# A nanobody against a Thermoprotei NifU family protein

An aspartate on one helix stands out at this site: in the starting model, side chains and backbone groups from the nanobody's CDR1 and CDR3 converged on it. The target is a NifU family protein from Thermoprotei, possibly just one domain of it. All structures and binding outcomes here were computed, and none was measured.

Target: MKNLRILAEEVAKIYNEKRAPEANLEIINVDETSSSVIVRITGSFCRTCGVDDWIVDYLYELKEKGIDAKLEDYYIDYEKEEAIAKFVVLGTKEND

Starting nanobody: QVQLQESGGGLVQPGGSLRLSCAASGFAFSDYNMRWYRQAPGEEREFVAFIAHGFGVTNYADSVKGRFTISRDNGKNTLYLQMNSLKPEDTAVYFCVATKHGKVFSWGQGTQVTVSS

A model of the two together, with the target as the first chain:
Amino acid sequence: MKNLRILAEEVAKIYNEKRAPEANLEIINVDETSSSVIVRITGSFCRTCGVDDWIVDYLYELKEKGIDAKLEDYYIDYEKEEAIAKFVVLGTKEND
Amino acid sequence: QVQLQESGGGLVQPGGSLRLSCAASGFAFSDYNMRWYRQAPGEEREFVAFIAHGFGVTNYADSVKGRFTISRDNGKNTLYLQMNSLKPEDTAVYFCVATKHGKVFSWGQGTQVTVSS
């Protein structure tokens, strides 16, 4: 039986297997009521790098696991070299 | 081979509009996230707008939110920037950029936008 936190953590593990140490993703909050997941991404940031790519890559990995989601909002702090992003899960493809 | 070519720049009065285009060739445009950056004389390049290859994700610098709209047409391999309510502060060379997985794949050559009365 899988819940949102378990699914989010499974995808985070896959994300990190592919992208660490350049980008490291941590689940920092899961809200089952709103189906939301908040992540922290850390890594080597620069202002002309593709940091937004790292955030979108979590959506890509979710989709690869049959999880339909959207990115609700995110913030990049180049001085702290971290990003915080909120995703909302819209559904899964396990029924089809 | 790989090429990003901007167009649509020019001279415009404050409050005016311009639409920039960035034509892509030599790679699978639809697989890449796209960005606009700009650089004014004596300044560092600054982020303007981002559009992901999918998921409906866009993002904008605070200075352009509500005035600029990024879009893409994957059938034409073209990225756009609709620029409305232009201000003198928007004067810069505008560059399109293709990225994937946090890495820059290619930069465009740039197009000049000048906003002055």

Numbering is sequential along each chain, with no antibody scheme. That aspartate is target D53, and its helix also carries D52, V56, D57, L59, Y60 and K63. Target C49 and G50 lie in the preceding loop, and L71 and Y74 in strands. A script chose the substitutions, all in the binder, and each mutant was built on and compared with the current lead, initially the starting nanobody.

## 1. F50G/F55I

In CDR2, binder F50 rested against target D52 and V56, while F55 covered target V56, L59, Y60 and K63. Predicted binding was sharply reduced, and no reliable complex emerged. Losing both aromatic rings probably left too little to cover the helix's hydrophobic face.

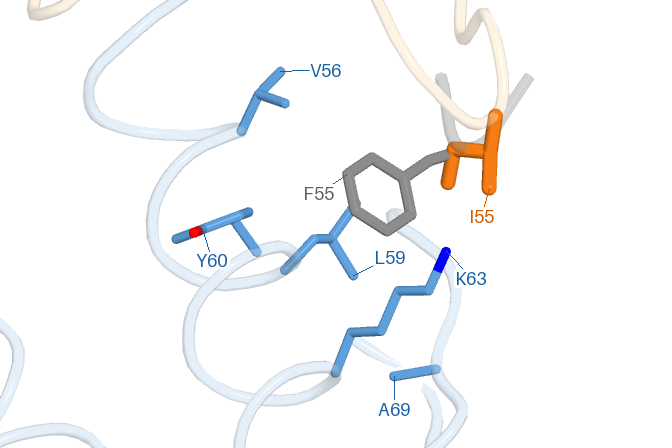
F55I overlaid near target V56, L59, Y60 and K63, with the old side chain gray, the new one orange and target residues blue. The close-ups each come from a single predicted structure, whose polar contacts are dashed; the text counts only contacts that most of the models share.

## 2. R35M/F55L/N59R

Binder R35 in CDR1 formed salt bridges with target D52 and D53, F55 lay across the helix, and N59 in CDR2 hydrogen-bonded to target Y74. Predicted binding was essentially unchanged, so the lead stayed. M35 touched target C49, L55 had no lasting contact, and R59 paired with target D52. That new salt bridge may have offset the losses.

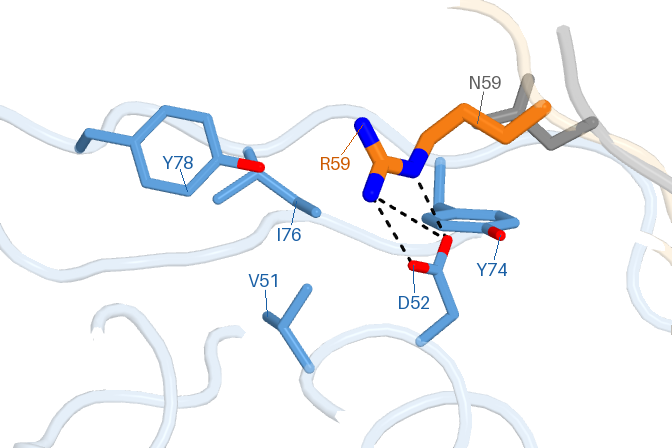
N59R near target D52, Y74 and I76.

## 3. T99R/K100E

Two CDR3 residues hydrogen-bonded to target D53, T99 through its side chain and K100 through its backbone. The calculation strongly disfavored this mutant and could not place it with confidence. Arginine may be too long for position 99, and glutamate brings negative charge toward an acidic patch.

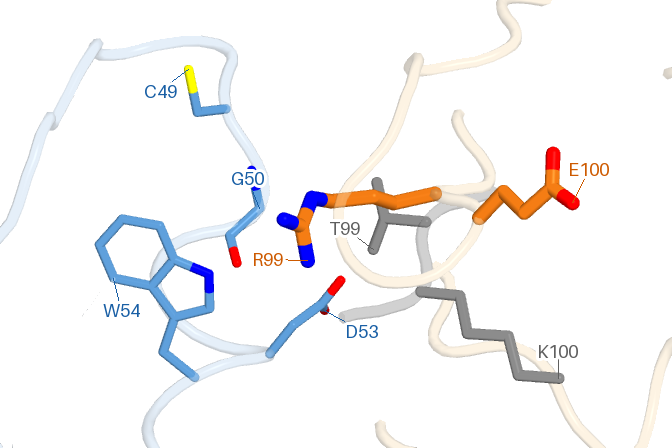
T99R/K100E overlaid near target C49, G50, D53 and W54.

## 4. G102N/K103L

The backbone of binder G102 bonded to target G50 and D53, whereas K103 only grazed target E22 and D53. This mutant was predicted to bind much worse, with no dependable docking. Glycine may permit a close backbone approach that asparagine hinders, although the lost lysine could also matter.

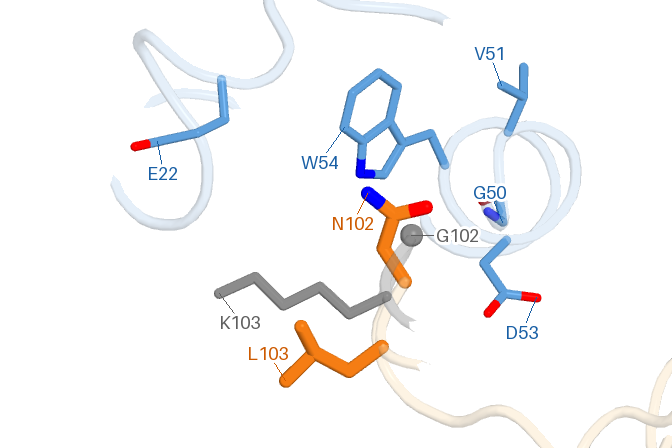
G102N/K103L near target E22, G50, D53 and W54.

## 5. H101Y/K103H

Binder H101 in CDR3 reached target D53 with its backbone and D57 with its side chain, while K103 sat at the interface's edge. Predicted binding fell steeply, and the pose was uncertain. Tyrosine probably cannot reproduce histidine's hydrogen-bond geometry, and a positive charge was lost as well.

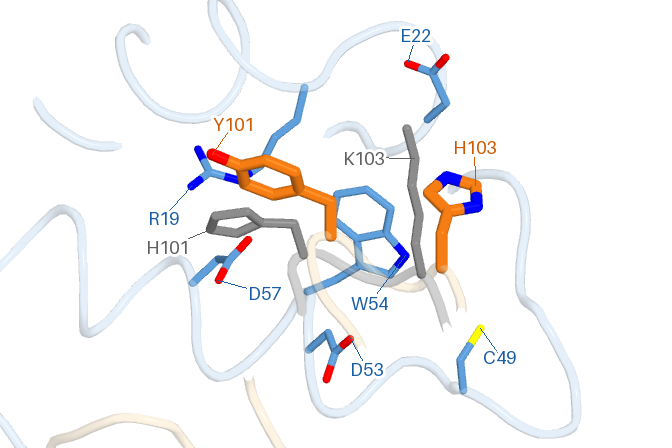
H101Y/K103H near target E22, D53, W54 and D57.

## 6. R35F/T99S

Besides its salt bridges, binder R35 lay against target G50; T99 also touched G50 and bonded to target D53. Predicted binding improved, making this the current lead. F35 settled against target G50 and D52, S99 kept the D53 bond, and binder N59 gained one to target D52. A flat ring may suit the exposed backbone around a glycine, with serine leaving it room, but neither substitution was tested alone.

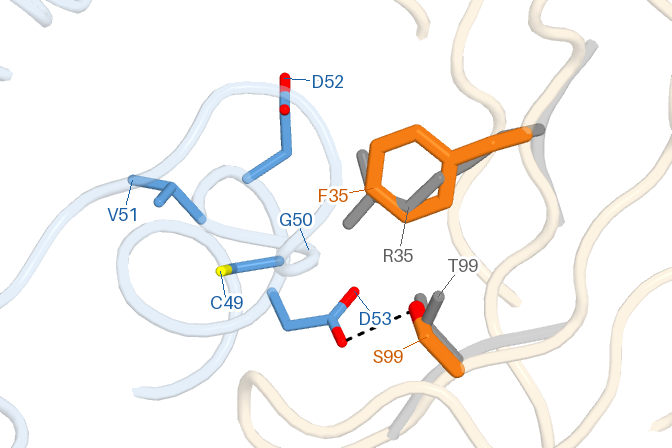
R35F/T99S near target C49, G50, D52 and D53.

## 7. F35R/S99T/F105L

This mutant reverted F35, which lay on target G50 and D52, and S99, which bonded to target D53. It also replaced F105, a CDR3 residue without stable target contact. The calculation disfavored it. R35 regained its salt bridges, L105 stayed off the target, and binder V104 lost target C49. The result supports the F35/S99 pair, though F105L may have contributed.

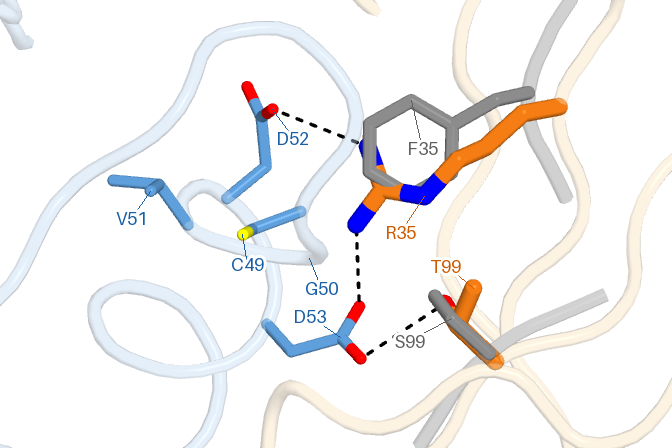
F35R/S99T near target G50, D52 and D53.

## 8. F50Y/G54D/N59R

In CDR2, F50 contacted target D52 and V56, G54 had no steady partner, and N59 bonded to target D52 beside Y74. The mutant was predicted to bind better and became the current lead.

Binder Y50 kept the ring's contacts and added a hydrogen bond to target D53. Binder D54 formed a salt bridge with target K63, and R59 formed one with target D52 while lying against Y74. Framework Y37 shifted its hydrogen bond from the backbone of target R47 to that of C49. Each substitution supplied a complementary polar partner, so any could have helped.

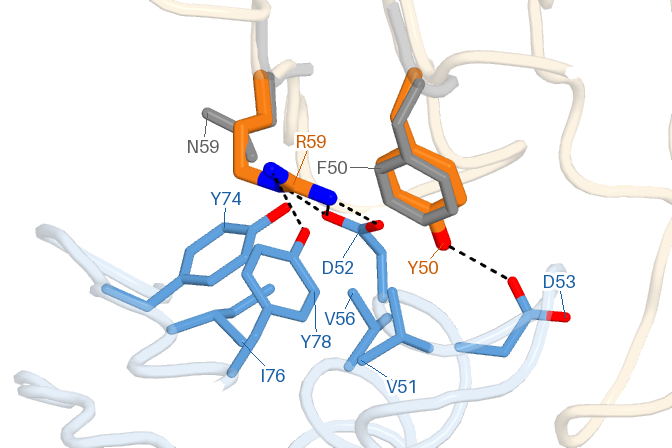
F50Y/N59R near target D52, D53, V56 and Y74.

## 9. F35W/H53Y/F55L

Binder F35 now touched target C49, G50 and D52, H53 in CDR2 had no regular contact, and F55 spanned target V56 to K63. Predicted binding was reduced. W35 kept the same neighbors and binder Y53 reached target V56, but L55 disengaged, and binder Y37 and W107 no longer pressed against target C49. Leucine's smaller surface or crowding by tryptophan could be responsible.

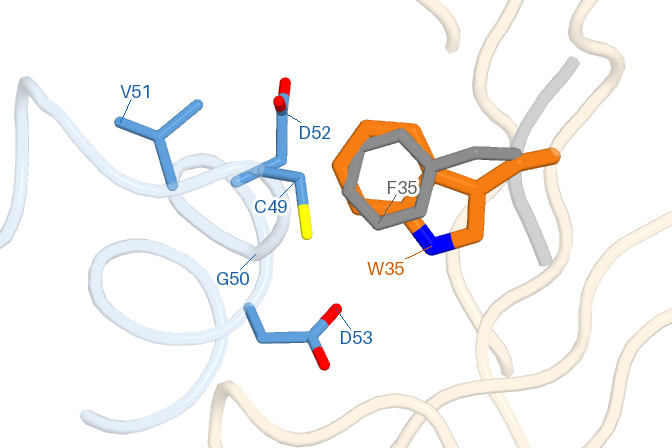
F35W near target C49, G50 and D52.

## 10. F35Y/H101E/G102S

Binder F35 faced the target's C49 loop, H101 bonded to target D53 and D57, and G102 to D53. The calculation went heavily against this combination, yielding no trustworthy pose. Glutamate between two aspartates should be repelled, though the other substitutions may have added strain.

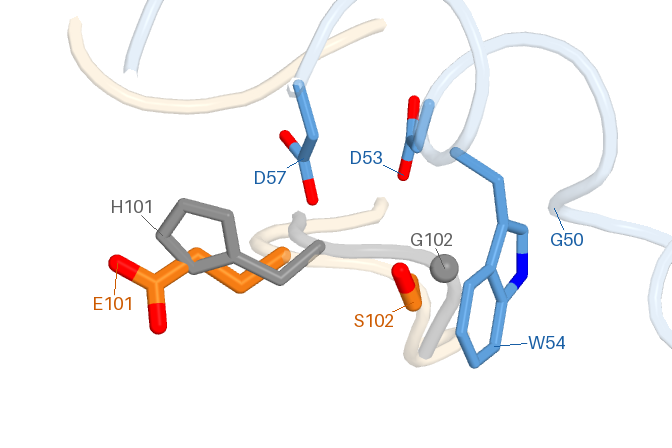
H101E/G102S overlaid near target G50, D53 and D57.

## 11. F55L/T58D

Binder F55 covered target V56, L59, Y60 and K63, while T58 in CDR2 made no consistent contact. This mutant was predicted to bind worse. L55 retained target V56, L59 and K63 but missed Y60, and binder D54 lost its salt bridge. Since D58 stayed clear of the target, the missing ring is the likelier cause, though added negative charge cannot be excluded.

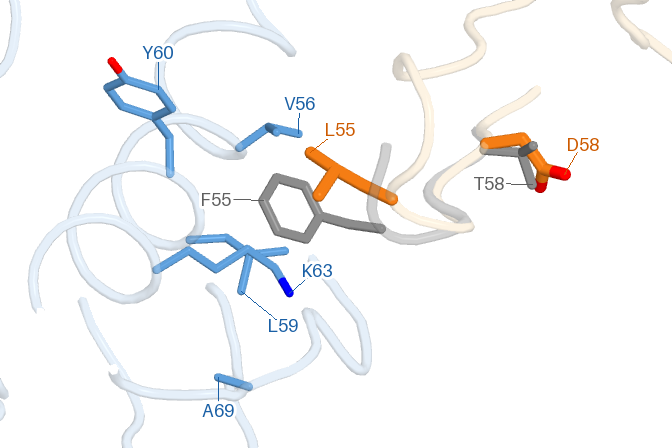
F55L/T58D, with target V56, L59, Y60 and K63 drawn.

## 12. F35R/R59N/F105L

Binder F35 lay against the target's C49 loop, R59 paired with target D52, and F105 was off the interface. Predicted binding declined. R35 bonded to the backbone of target C49 and paired with D53, while N59 hydrogen-bonded to target D52 and Y74. That left D52 without a salt bridge, suggesting that arginine serves better at 59 than at 35, although F105L again clouds the comparison.

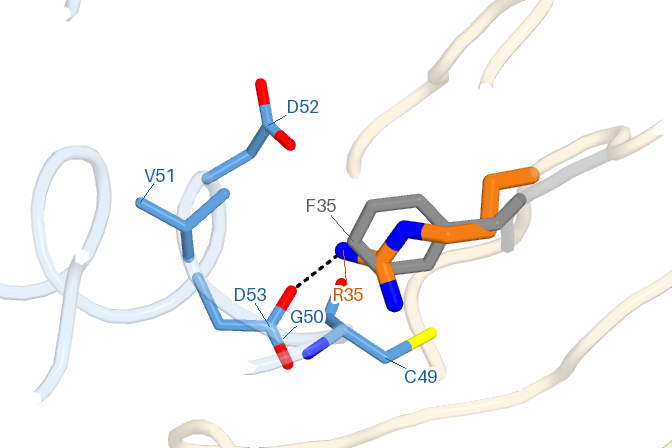
F35R near target C49, G50, D52 and D53.

## 13. F35Y/S99M

Binder F35 rested on target C49, G50 and D52, and S99 offered its hydroxyl to target D53. Predicted binding was greatly reduced. Y35 added hydrogen bonds to target C49 and D52, but M99 traded the D53 bond for contact with target C49 and G50. Binder F55 also lost target Y60. The extra bonds apparently could not make up for a larger, nonpolar residue at 99, or were themselves a poor fit.

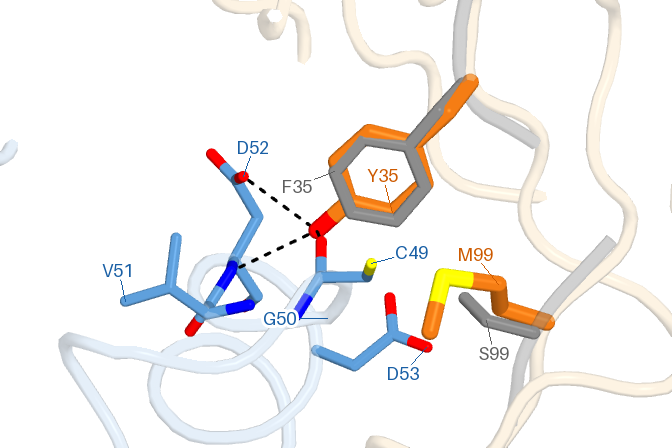
F35Y/S99M near target C49, G50, D52 and D53.

## 14. F35H/Y50W/D54N

Binder F35 covered the target's C49 loop, Y50 contacted target D52, D53 and V56, and D54 paired with target K63. The mutant was strongly disfavored by the calculation. H35 only brushed the target and N54 lost its partner. W50 kept tyrosine's contacts, but binder V57 came away from target V56 and Y74, and F55 from Y60. Poorer packing at 35 and displacement by the bulky tryptophan are both plausible.

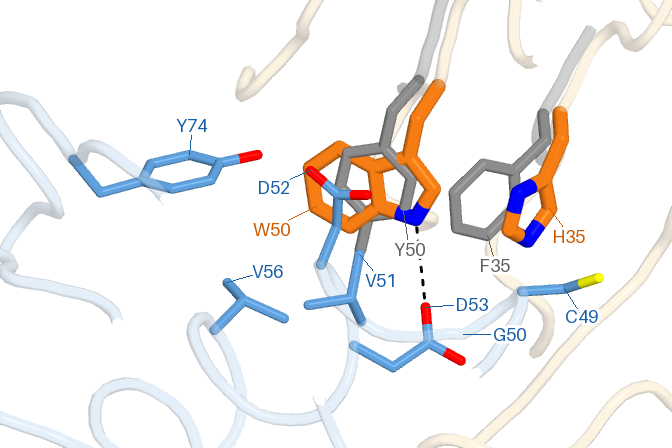
F35H/Y50W near target G50, D52, D53 and V56.

## 15. A52P/V57I/H101R

In CDR2, A52 skimmed target V56 and V57 sat among target V56, L71 and Y74; H101 bonded to target D53 and D57. Predicted binding dropped sharply, with no convincing arrangement of the chains. Arginine complements aspartate in charge but may not fit here, and proline or isoleucine could have distorted CDR2.

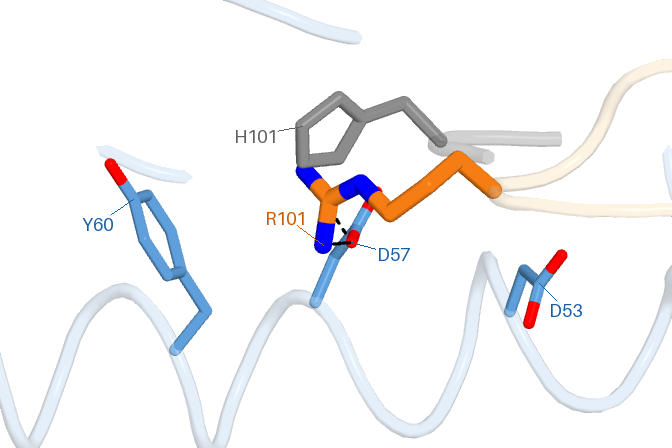
H101R near target D53, D57 and Y60.

## 16. G102F/V104Y

Binder G102 held target D53 through its backbone, and V104 in CDR3 lightly touched target C49. This pair was predicted to bind far worse, and its placement was unresolved. Two large rings probably kept CDR3 from approaching the helix, consistent with the earlier mutants that gave position 102 a side chain.

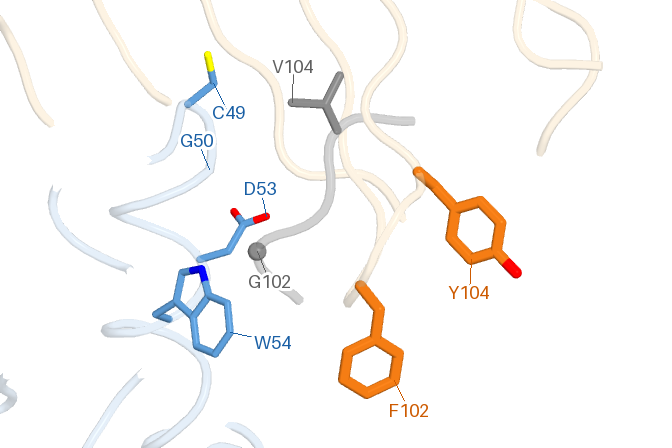
G102F/V104Y overlaid near target C49, G50, D53 and W54.

## 17. H101Y/K103Q

Binder H101 bonded to target D53 and D57, while K103 made only glancing contact with D53. The calculation showed a large loss in binding. Y101 and Q103 merely skimmed the target around D53 and W54, and the hydrogen bonds from 101 were gone. This points to histidine's fit, although both H101Y mutants also removed K103.

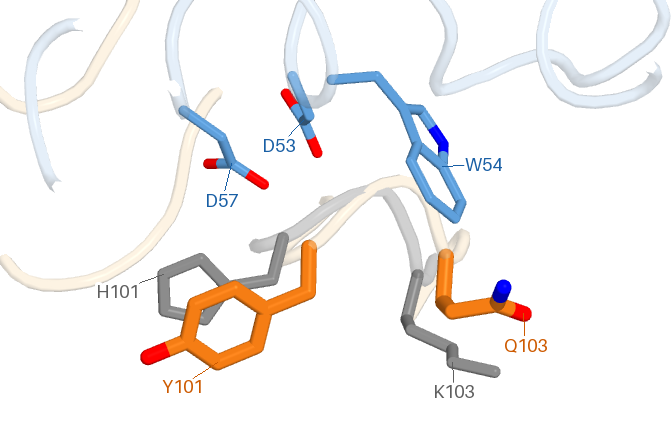
H101Y/K103Q near target D53, W54 and D57.

## 18. N33T/H53D

Binder N33 in CDR1 hydrogen-bonded to target D53, whereas binder H53 had no persistent contact. Predicted binding was much reduced. The nanobody adopted a different pose, with T33 against target Y78 and the new aspartate unpaired. Threonine may be too short to keep asparagine's bond, and the added charge may have disfavored the original approach.

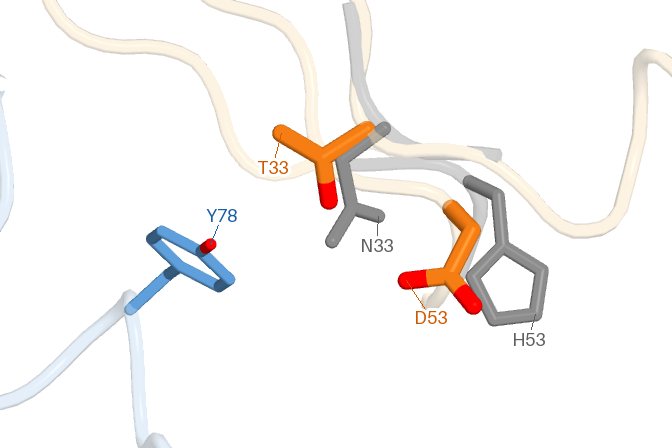
N33T/H53D in superimposed designs, with target Y78 drawn.

## 19. H53G/G56D

Neither binder H53 nor G56, both in CDR2, touched the target consistently. The calculation favored this mutant, which became the current lead. The new residues also stayed off the target, and binder D54 lost its salt bridge to target K63. The contacts do not explain the gain; a change in the loop's preferred shape is one possibility.

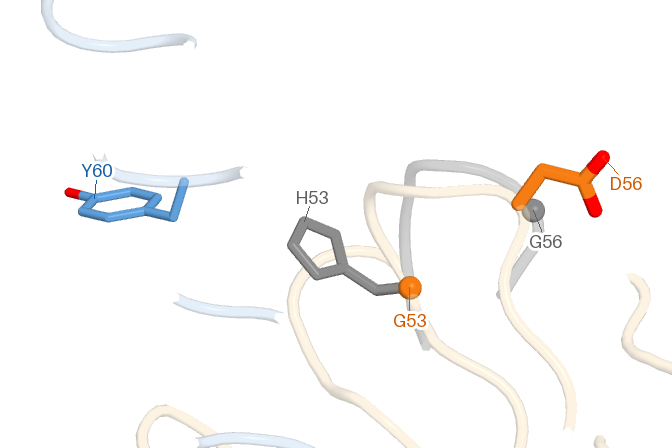
H53G/G56D, with target Y60 drawn.

## What this target wants from a binder

Mutant 19 was the best design overall. It carried R35F/F50Y/H53G/G54D/G56D/N59R/T99S and was predicted to bind far better than the start, with a confidently modelled interface.

Final nanobody: QVQLQESGGGLVQPGGSLRLSCAASGFAFSDYNMFWYRQAPGEEREFVAYIAGDFDVTRYADSVKGRFTISRDNGKNTLYLQMNSLKPEDTAVYFCVASKHGKVFSWGQGTQVTVSS

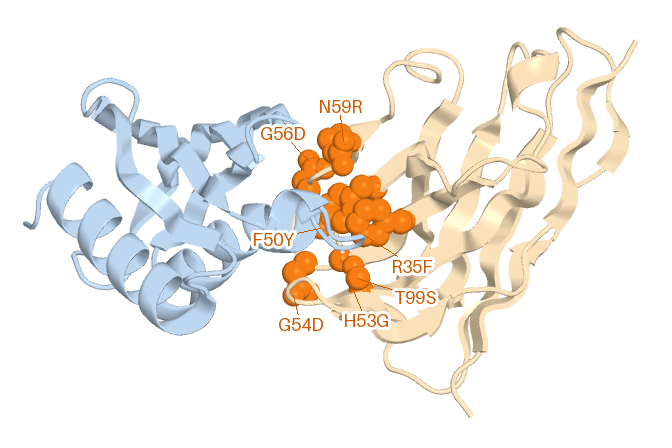
The final complex, with the target pale blue, the binder pale orange and side chains that differ from the start as orange spheres.

The predictions favor surrounding target D53 with hydrogen-bond donors: binder N33, Y50, a small hydroxyl residue at 99 (serine in the best design) and the backbone of residues 100 to 102. They favor histidine at binder 101, facing target D57, and glycine at 102. Target D52 is served by arginine at binder 59.

Around that polar center, the models prefer phenylalanine at binder 35 against target G50 and D52, and at 55 across target V56, L59, Y60 and K63. Binder V57 fills in beside target L71 and Y74, while framework Y37 and W107 meet target C49. The salt bridge to target K63 appears dispensable.

Because substitutions always came in groups, the warnings are inferences. The predictions argue against long side chains at binder 99, acidic residues at 100 or 101, replacing N33, H101 or G102, and trading F35 for another aromatic or F55 for an aliphatic residue.